A protein surface that mixes arginines with hydrophobic side chains asks two things of a partner at once: to pair with long, flexible charges that are content in water, and to cover the nonpolar patches between them. The site considered here, on a bacterial transposase IS200-like domain-containing protein, is such a surface.

Target sequence: MPNYLRYFQPGGTFFFTVVTAERRPLFSDETARIYLRIAFRTVQADLPFEVTAMVLLPDHIHCIWTLPEDDTNYAARWSCVKRHFSKRWIADHDETAISSARRKHRECGVWQKRFWEHRIRDETDLIHHVNYIHYNPQKHSLVSCPHAWPWSSFHRWVKEGYYREDWLCTCEGRQPVTPDFGQIALMGE

Starting design, a 66-residue minibinder: MKLTKRERASRRRRARAKLRLSMSKEAYAEWEVKQAKRDDKEDGFDDFGADDLSGYTDEEVEAILE

Predicted complex (target, then binder):
């Protein structure tokens, strides 16, 4: 039985959903994915967090972060991530010179203002949310199998022994039993 | 001596800081993009959130710290 406790810190592990403005499919673009990775790394250098699990959908992100002990400031981290991403993204896609005020306004239009957060309560709650993250591309009918979605932590969790590679695969008429996800807030999907 | 996971992460964090100070702003920005492109291409998402030195061996990290 895999040991999920190595990934859980009571009171310091959080699930998030963050959505693009107007649900634009930004993350279908390789450059957007590169800018998001850089934004994470930049923020992590000053405001540490571990990415316990993550999936990147075209128009939204689901992830689980583990923050350092006695640090619950996920809001500052997301604010910085969004700012760093938006600056690069807008600079690449803005064909006209503009004032700082105009640029700042466009940066606010890249992401929905609200994000959804849930503090992971215990190991069972962690398992439910990790499974939900890895199942999510299949739930959205983007793939027939979780392993077919490239922008997912699923592959790392397979390498670590938590899943079979064919977990929940519906190829060739297979009908796996969908796991119990518990009560997961689905707002922002 | 072998490094714990925490010690390894600490050394990589320090090496990144040293690289940042040793480069112009523009050179560092280009380096960040290069690392992110390599990681996105090679392993997709395995270490999303791993530091920029994920492609460096421990020996290379120590060379940066020296």
């Amino acid at each position: 039985m895999p040991n999920y406790l190595r990934y859980f810190q009571p009171g310091g592990t959080f699930f998030f959903t963050v959505v693009t403005a107007e649900r634009r499919p930004l993350f279908s673009d390789e450059t957007a994915r590169i800018y998001l990775r850089i934004a994470f790394r930049t923020v992590q250098a000053d405001l540490p967090f571990e990415v316990t699990a993550m999936v990147l959908l075209p128009d939204h992100i689901h992830c689980i972060w583990t923050l350092p002990e006695d640090d619950t400031n996920y809001a500052a981290r997301w604010s910085c991530v969004k700012r760093h991403f938006s600056k690069r993204w807008i600079a690449d896609h803005d064909e006209t010179a503009i004032s700082s005020a105009r640029r700042k306004h466009r940066e606010c239009g890249v992401w929905q203002k609200r994000f959804w957060e849930h503090r992971i309560r215990d190991e069972t709650d962690l398992i439910h949310h990790v499974n939900y993250i890895h199942y999510n591309p299949q739930k959205h009918s983007l793939v027939s199998c979780p392993h077919a979605w490239p922008w997912s932590s699923f592959h790392r969790w397979v390498k670590e022994g938590y899943y079979r590679e064919d977990w929940l695969c519906t190829c060739e008429g297979r009908q796996p039993v969908t796991p119990d996800f518990g009560q997961i807030a689905l707002m922002g999907e | 001596m072998k490094l714990t996971k925490r010690e390894r992460a600490s050394r990589r964090r320090r090496a990144r800081a040293k690289l940042r100070l040793s480069m112009s702003k523009e050179a560092y920005a280009e380096w960040e993009v290069k690392q992110a492109k390599r990681d996105d291409k090679e392993d997709g998402f395995d270490d999303f959130g791993a530091d920029d030195l994920s492609g460096y061996t421990d020996e290379e990290v120590e060379a940066i710290l020296e």

Every structure and binding outcome described here comes from computational prediction, with no experimental measurement behind it.

The binder initially meets the target through its second helix and the acidic loop that follows. The helix lies against the target's helical stretch from Arg33 to Arg41, while the loop reaches toward the target's Met54, Leu56 and Trp151. Each variant is built on the template, meaning the best design so far, and compared with it. Mutations always refer to the binder.

Glu32→Asp/Ala36→Tyr alters the second helix, where Glu32 rests on the target's Ile38 and forms a salt bridge with its Arg88, and Ala36 sits against its Arg37 and Ile38. The variant ranks far lower, and no reliable binding geometry emerges. Aspartate may be too short to reach Arg88, or tyrosine too large for the space, but the effects cannot be separated.

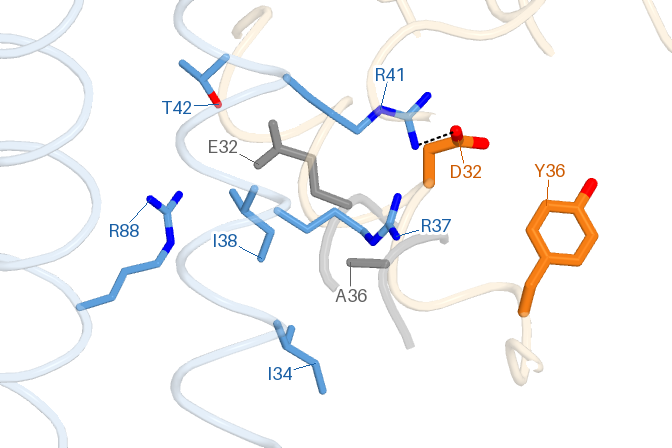
Glu32→Asp/Ala36→Tyr near target Arg37, Ile38 and Arg88, with old side chains in gray, new ones in orange and target residues in blue. The close-ups each come from a single predicted structure, whose polar contacts are dashed; the discussion ignores those that don't recur across predictions.

Phe48→Glu replaces a loop aromatic that nestles among the target's Leu36, Arg37, Phe40 and Met54. Predicted binding is reduced, and the binder's placement becomes uncertain. Despite the neighboring arginine, this patch is mostly nonpolar, and a carboxylate would probably give up its water for little return.

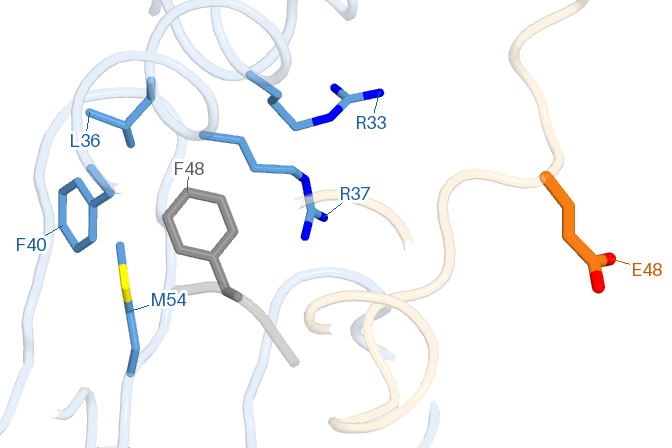
Phe48→Glu overlaid on the template's pose, with target Leu36, Arg37, Phe40 and Met54.

The loop's other phenylalanine contacts the target's Met54, Leu56, Trp151 and Ser152. Changing it, in Phe45→Leu, brings a large predicted loss and leaves no dependable pose. Leucine is still hydrophobic, so the loop in this arrangement seems sensitive to side-chain shape.

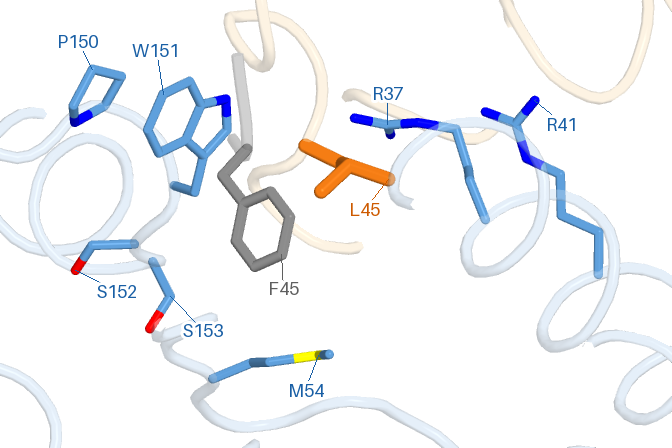
Phe45→Leu overlaid on the template's pose, with target Met54, Trp151 and Ser152.

Phe45→Leu/Asp51→His combines that mutation with one at a loop aspartate that only grazes the target's Arg41. The pair underperforms badly in silico, again without a settled complex. Leucine alone produces a large loss, so all that can be said of histidine is that it offers no rescue.

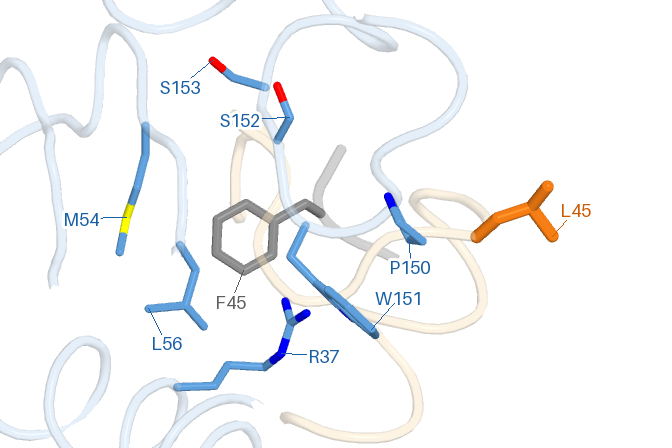
Phe45→Leu from the double variant, overlaid on the template's pose, with target Met54, Leu56 and Trp151.

Asp51→Glu keeps the negative charge at the fringe of the target's Arg41 and extends it by a methylene. The mutation is expected to hurt, and the variant has no trustworthy docked position. So light a contact does not explain the result, though charge alone evidently does not suffice here.

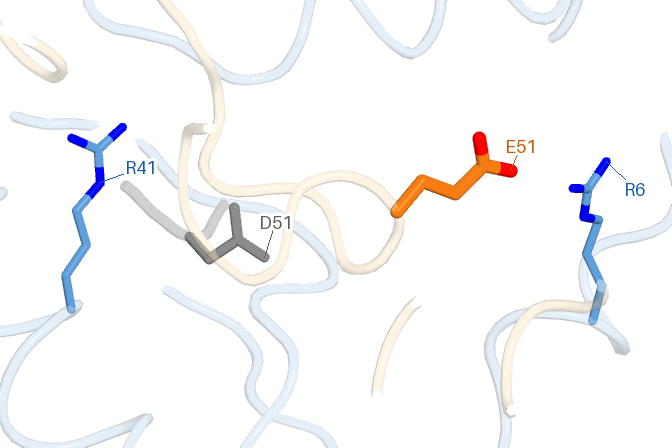
Asp51→Glu overlaid on the template's pose, with target Arg6 and Arg41.

Ala29→Leu enlarges a residue in the second helix that just brushes the target's Arg88. This variant ranks lower, with its orientation on the target unresolved. Crowding near the arginine is possible, but there are no contacts to confirm it.

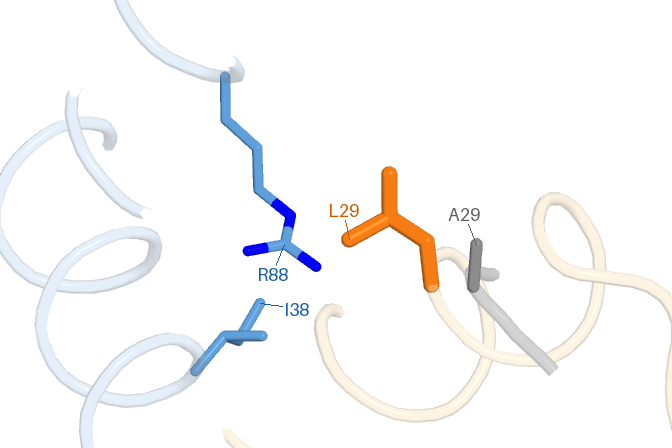
Ala29→Leu near target Ile38 and Arg88.

Glu32→Lys/Ala36→Ile reverses the charge paired with the target's Arg88 and adds a branched side chain where alanine meets its Arg37 and Ile38. The result is a predicted loss, with no well-defined interface. Repulsion between lysine and arginine and a poor fit for isoleucine are both plausible causes.

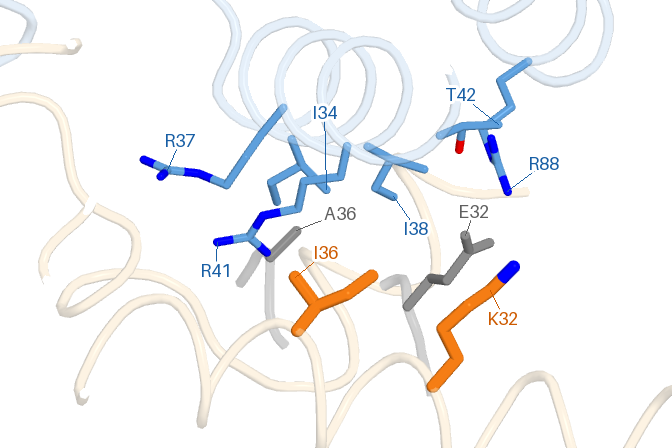
Glu32→Lys/Ala36→Ile overlaid on the template's pose, with target Arg37, Ile38 and Arg88.

In Ala29→Pro/Lys37→Leu, the alanine at the edge of the target's Arg88 changes along with a lysine that leans on the target's Ile34. Predicted binding is sharply reduced, and the binder cannot be placed with confidence. Proline lacks the amide hydrogen that a helix relies on and may distort it, although the leucine could also contribute.

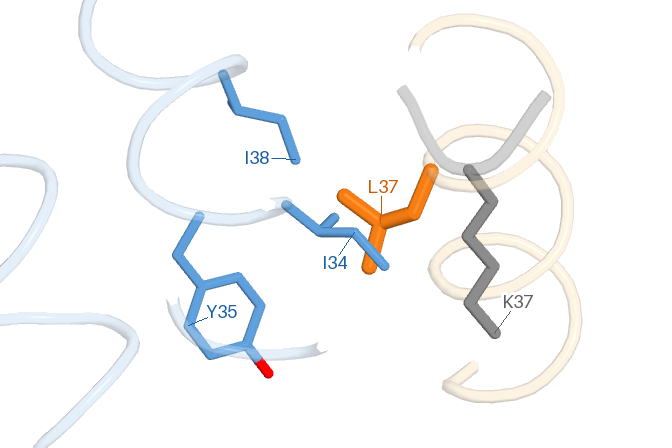
Lys37→Leu from the double variant, overlaid on the template's pose, with target Ile34, Tyr35 and Ile38.

Glu32→Ala/Asp46→Thr removes two acids. Glu32 pairs with the target's Arg88, while Asp46 pairs with its Lys159 and makes a backbone hydrogen bond to its Arg156. The variant ranks much lower and yields no credible pose. Weaker attraction to a basic surface is a reasonable inference, without singling out either position.

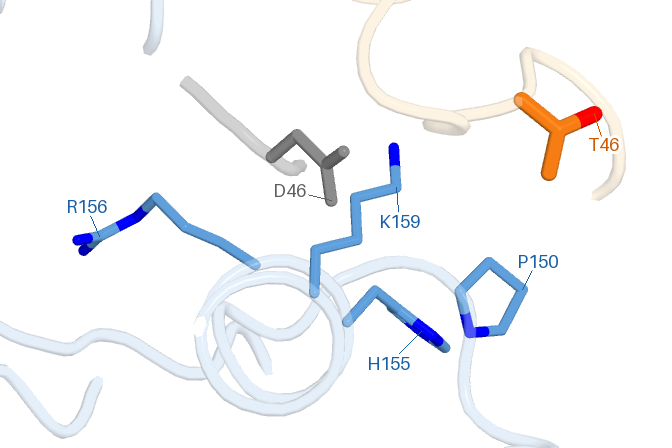
Asp46→Thr from the double variant, overlaid on the template's pose, with target Arg156 and Lys159.

Asp51→Gln puts a neutral amide in place of the acid that skirts the target's Arg41. It underperforms in silico, and its binding mode is uncertain. Since glutamate also falls short and both replacements are longer, aspartate's compactness may matter, perhaps in shaping the loop.

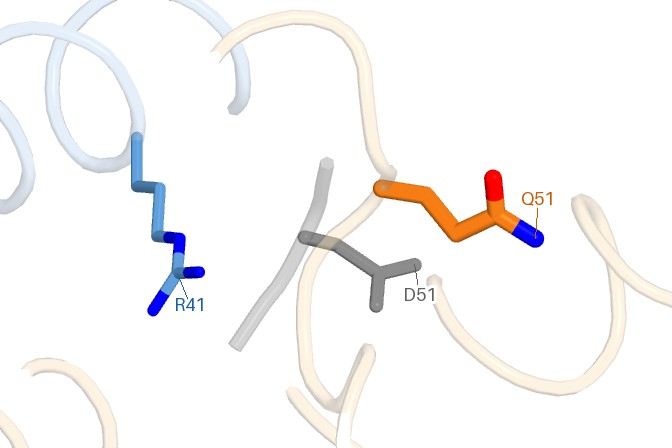
Asp51→Gln near target Arg41.

Asp46→His changes only the loop residue that engages the target's Arg156 and Lys159. Predicted binding is reduced, and no firm pose is found. Histidine presumably surrenders the salt bridge without supplying a useful contact in exchange.

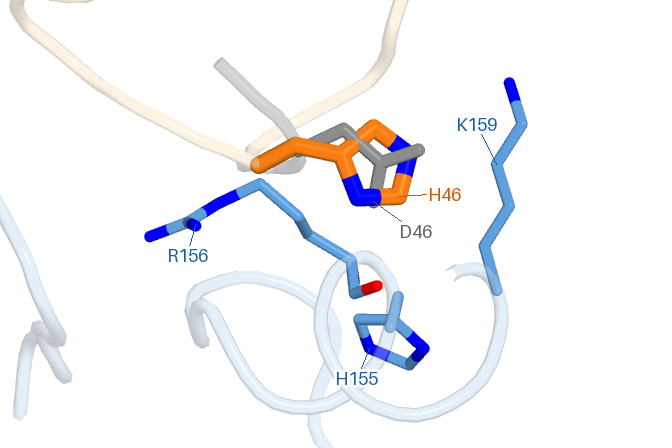
Asp46→His near target His155, Arg156 and Lys159.

Ala17→Arg lies in the first helix, at a position with no persistent contact with the target. The variant outperforms the starting design in silico and becomes the template. The arginine makes no lasting contact either, so the interface does not account for the gain directly. The modelled loop does sit differently, however: Asp46 no longer holds a steady partner, and Phe45 touches the target's Ser153 instead of its Leu56.

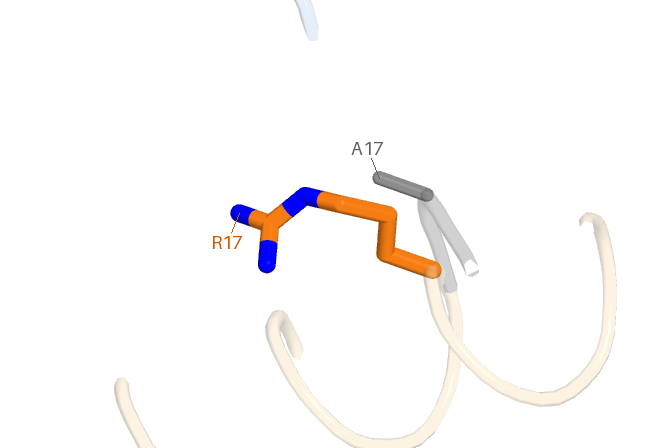
Ala17→Arg, with no target residue close enough to be drawn.

Gln35→Asp/Phe45→Trp alters a helical glutamine that glances off the target's Arg41 and enlarges the ring lying on its Met54, Trp151, Ser152 and Ser153. A large predicted loss follows. Asp35 does form a salt bridge with Arg41, and Trp45 contacts the target's Arg33, Met54, Leu56 and Trp151, but the hydrogen bond from the binder's Asp40 to Trp151 disappears. The indole may displace its neighbors, or aspartate may weaken the helix. Either way, attractive new contacts do not guarantee a better prediction.

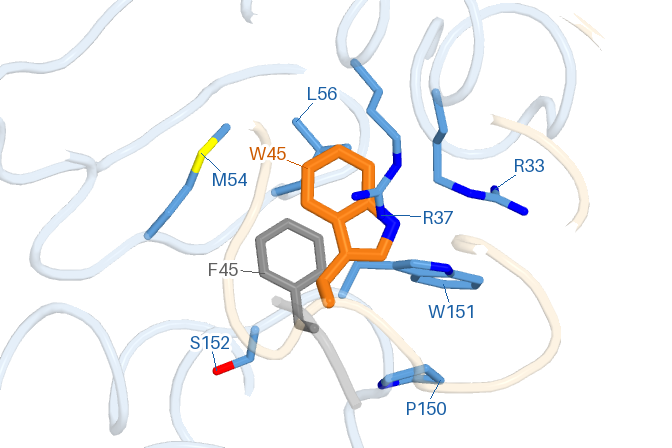
Phe45→Trp from the double variant, with target Arg33, Met54, Leu56 and Trp151.

Asp39→Glu/Asp46→Pro lengthens a helical acid that lies along the target's Arg37 and pairs with its Arg41, and replaces the loop aspartate that now lacks a steady partner. Predicted binding is improved, and both mutations enter the template. Glu39 forms salt bridges with Arg37 as well as Arg41. Pro46 settles on the target's Met54, Trp151 and Ser152, where Phe45 sat before, leaving that ring against Leu56. Elsewhere, the binder's Glu32 gains a hydrogen bond to target Thr42 and its Asp47 meets target Arg156, while its Asp40 loses hold of target Arg33.

Glutamate's reach probably suits the arginine pair. Proline, unlike the threonine and histidine tried on the earlier template, may stiffen the loop while offering a nonpolar ring to the tryptophan. Neither mutation is tested alone, so the credit belongs to the combination.

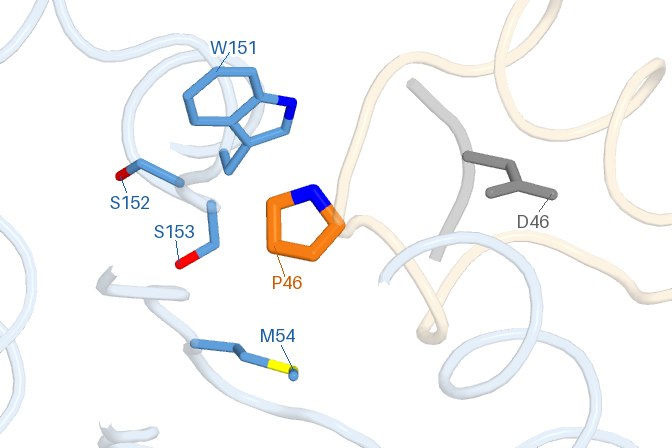
Asp46→Pro, with the previous binder overlaid on the new pose, near target Met54, Trp151 and Ser152.

Glu32→Val/Phe48→Leu changes a glutamate that now engages the target's Ile38, Thr42 and Arg88, and a ring seated among its Arg37, Phe40, Val51 and Met54. The variant ranks far below the template, and a dependable pose is lost. Valine cannot make glutamate's polar bonds, and leucine may fill the aromatic site poorly. Either could be responsible.

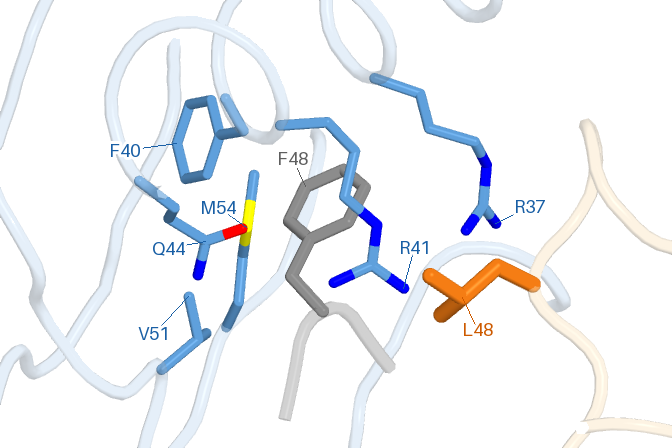
Phe48→Leu from the double variant, overlaid on the template's pose, with target Arg37, Phe40, Val51 and Met54.

Val33→Ala/Ala50→Pro trims a helical residue in slight contact with the target's Ile38 and Arg88, and replaces a loop alanine whose backbone hydrogen-bonds to its Arg41. The pair is expected to hurt considerably, and the complex is left ill-defined. Proline may force the loop out of the shape that this bond needs, though the smaller side chain at position 33 cannot be excluded as a cause.

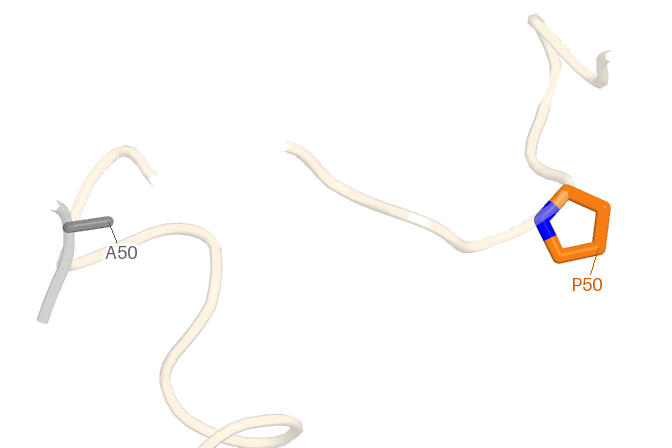
Ala50→Pro from the double variant, overlaid on the template's pose, with no target residue close enough to be drawn.

Phe45→Val shrinks the side chain that, in this template, rests only on the target's Leu56. Predicted binding is greatly reduced, with no convincing pose. The loss seems large for such limited packing, and valine's branching next to the backbone may disturb the loop ahead of Pro46.

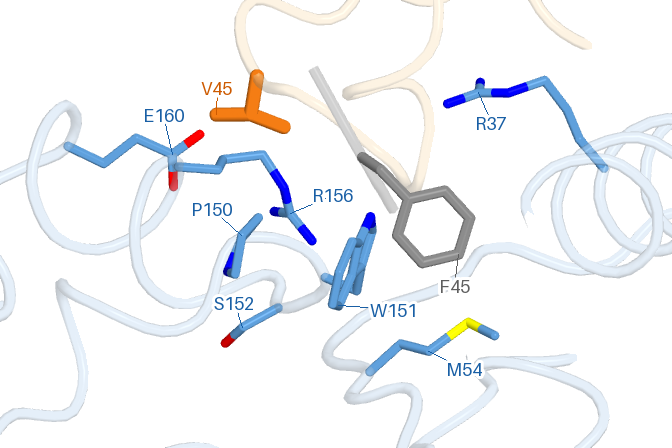
Phe45→Val overlaid on the template's pose, with target Met54, Pro150 and Trp151.

Asp40→Glu/Phe45→Glu replaces that same ring on the target's Leu56 and lengthens a helical aspartate that touches the target's Ile34, pairs with its Arg37 and lies near the like charge of its Glu30. This variant ranks higher and becomes the template. Glu40 keeps the Ile34 and Arg37 contacts, adds a salt bridge to target Arg33 and a hydrogen bond to target Trp151, and no longer sits close to Glu30. Glu45 has no steady partner. The binder's Pro46 now also touches target Pro150, its Asp47 meets target Ser153, and its Arg17 hydrogen-bonds to the backbone of target Ala45.

The longer acid at position 40 appears to reach its partners better. With Pro46 covering the tryptophan, position 45 may be free to face water, which would suit glutamate more than valine. The separate contributions remain unknown.

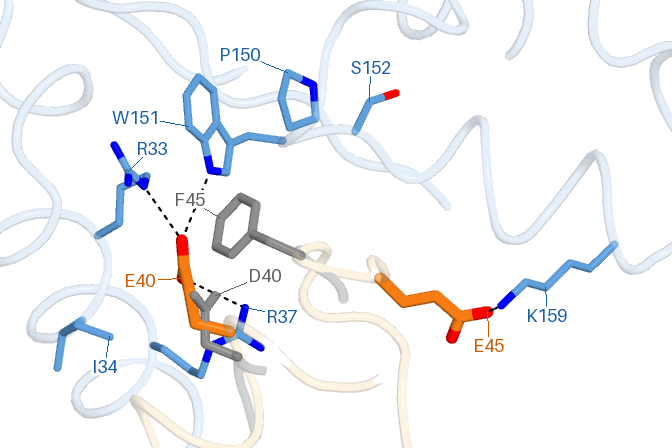
Asp40→Glu/Phe45→Glu near target Arg33, Ile34, Arg37 and Trp151.

This design, carrying Ala17→Arg/Asp39→Glu/Asp40→Glu/Phe45→Glu/Asp46→Pro, is the best overall. It far outperforms the starting design in silico, and its interface is predicted with confidence.

Final sequence: MKLTKRERASRRRRARRKLRLSMSKEAYAEWEVKQAKREEKEDGEPDFGADDLSGYTDEEVEAILE

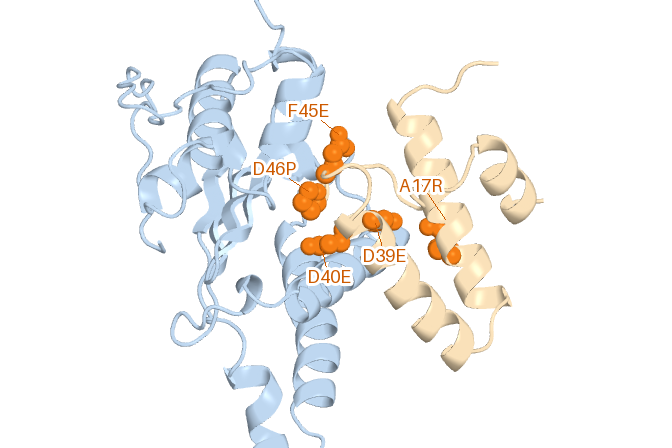
The final complex, with the target in pale blue, the binder in pale orange and the side chains that differ from the start as orange spheres.

For this target, the predictions favor a helix that presents long acids to the arginines: the binder's Glu32 to target Arg88, Glu39 to Arg37 and Arg41, and Glu40 to Arg33 and Arg37. Between these, the binder's small Ala36 and its Lys37 cover the target's isoleucines. In the loop, they favor phenylalanine at position 48 for the patch formed by the target's Leu36, Phe40, Val51, Met54 and Leu56, and proline at 46 against its Pro150 and Trp151. The binder's Asp47 pairs with target Arg156, while the backbone of its Ala50 and Asp51 and the carboxylate of its Asp52 hold target Arg41. On the first helix, arginine is preferred to alanine at position 17, and the binder's Arg20 pairs with target Asp46.

The predictions argue against charge at binder position 48, longer side chains at 51 and leucine at 29. At 45, leucine and valine fare poorly, and glutamate is supported only alongside Glu40 and Pro46. On the weaker evidence of paired mutations, they also discourage replacing Glu32, adding bulk at 36, and placing proline at 29 or 50.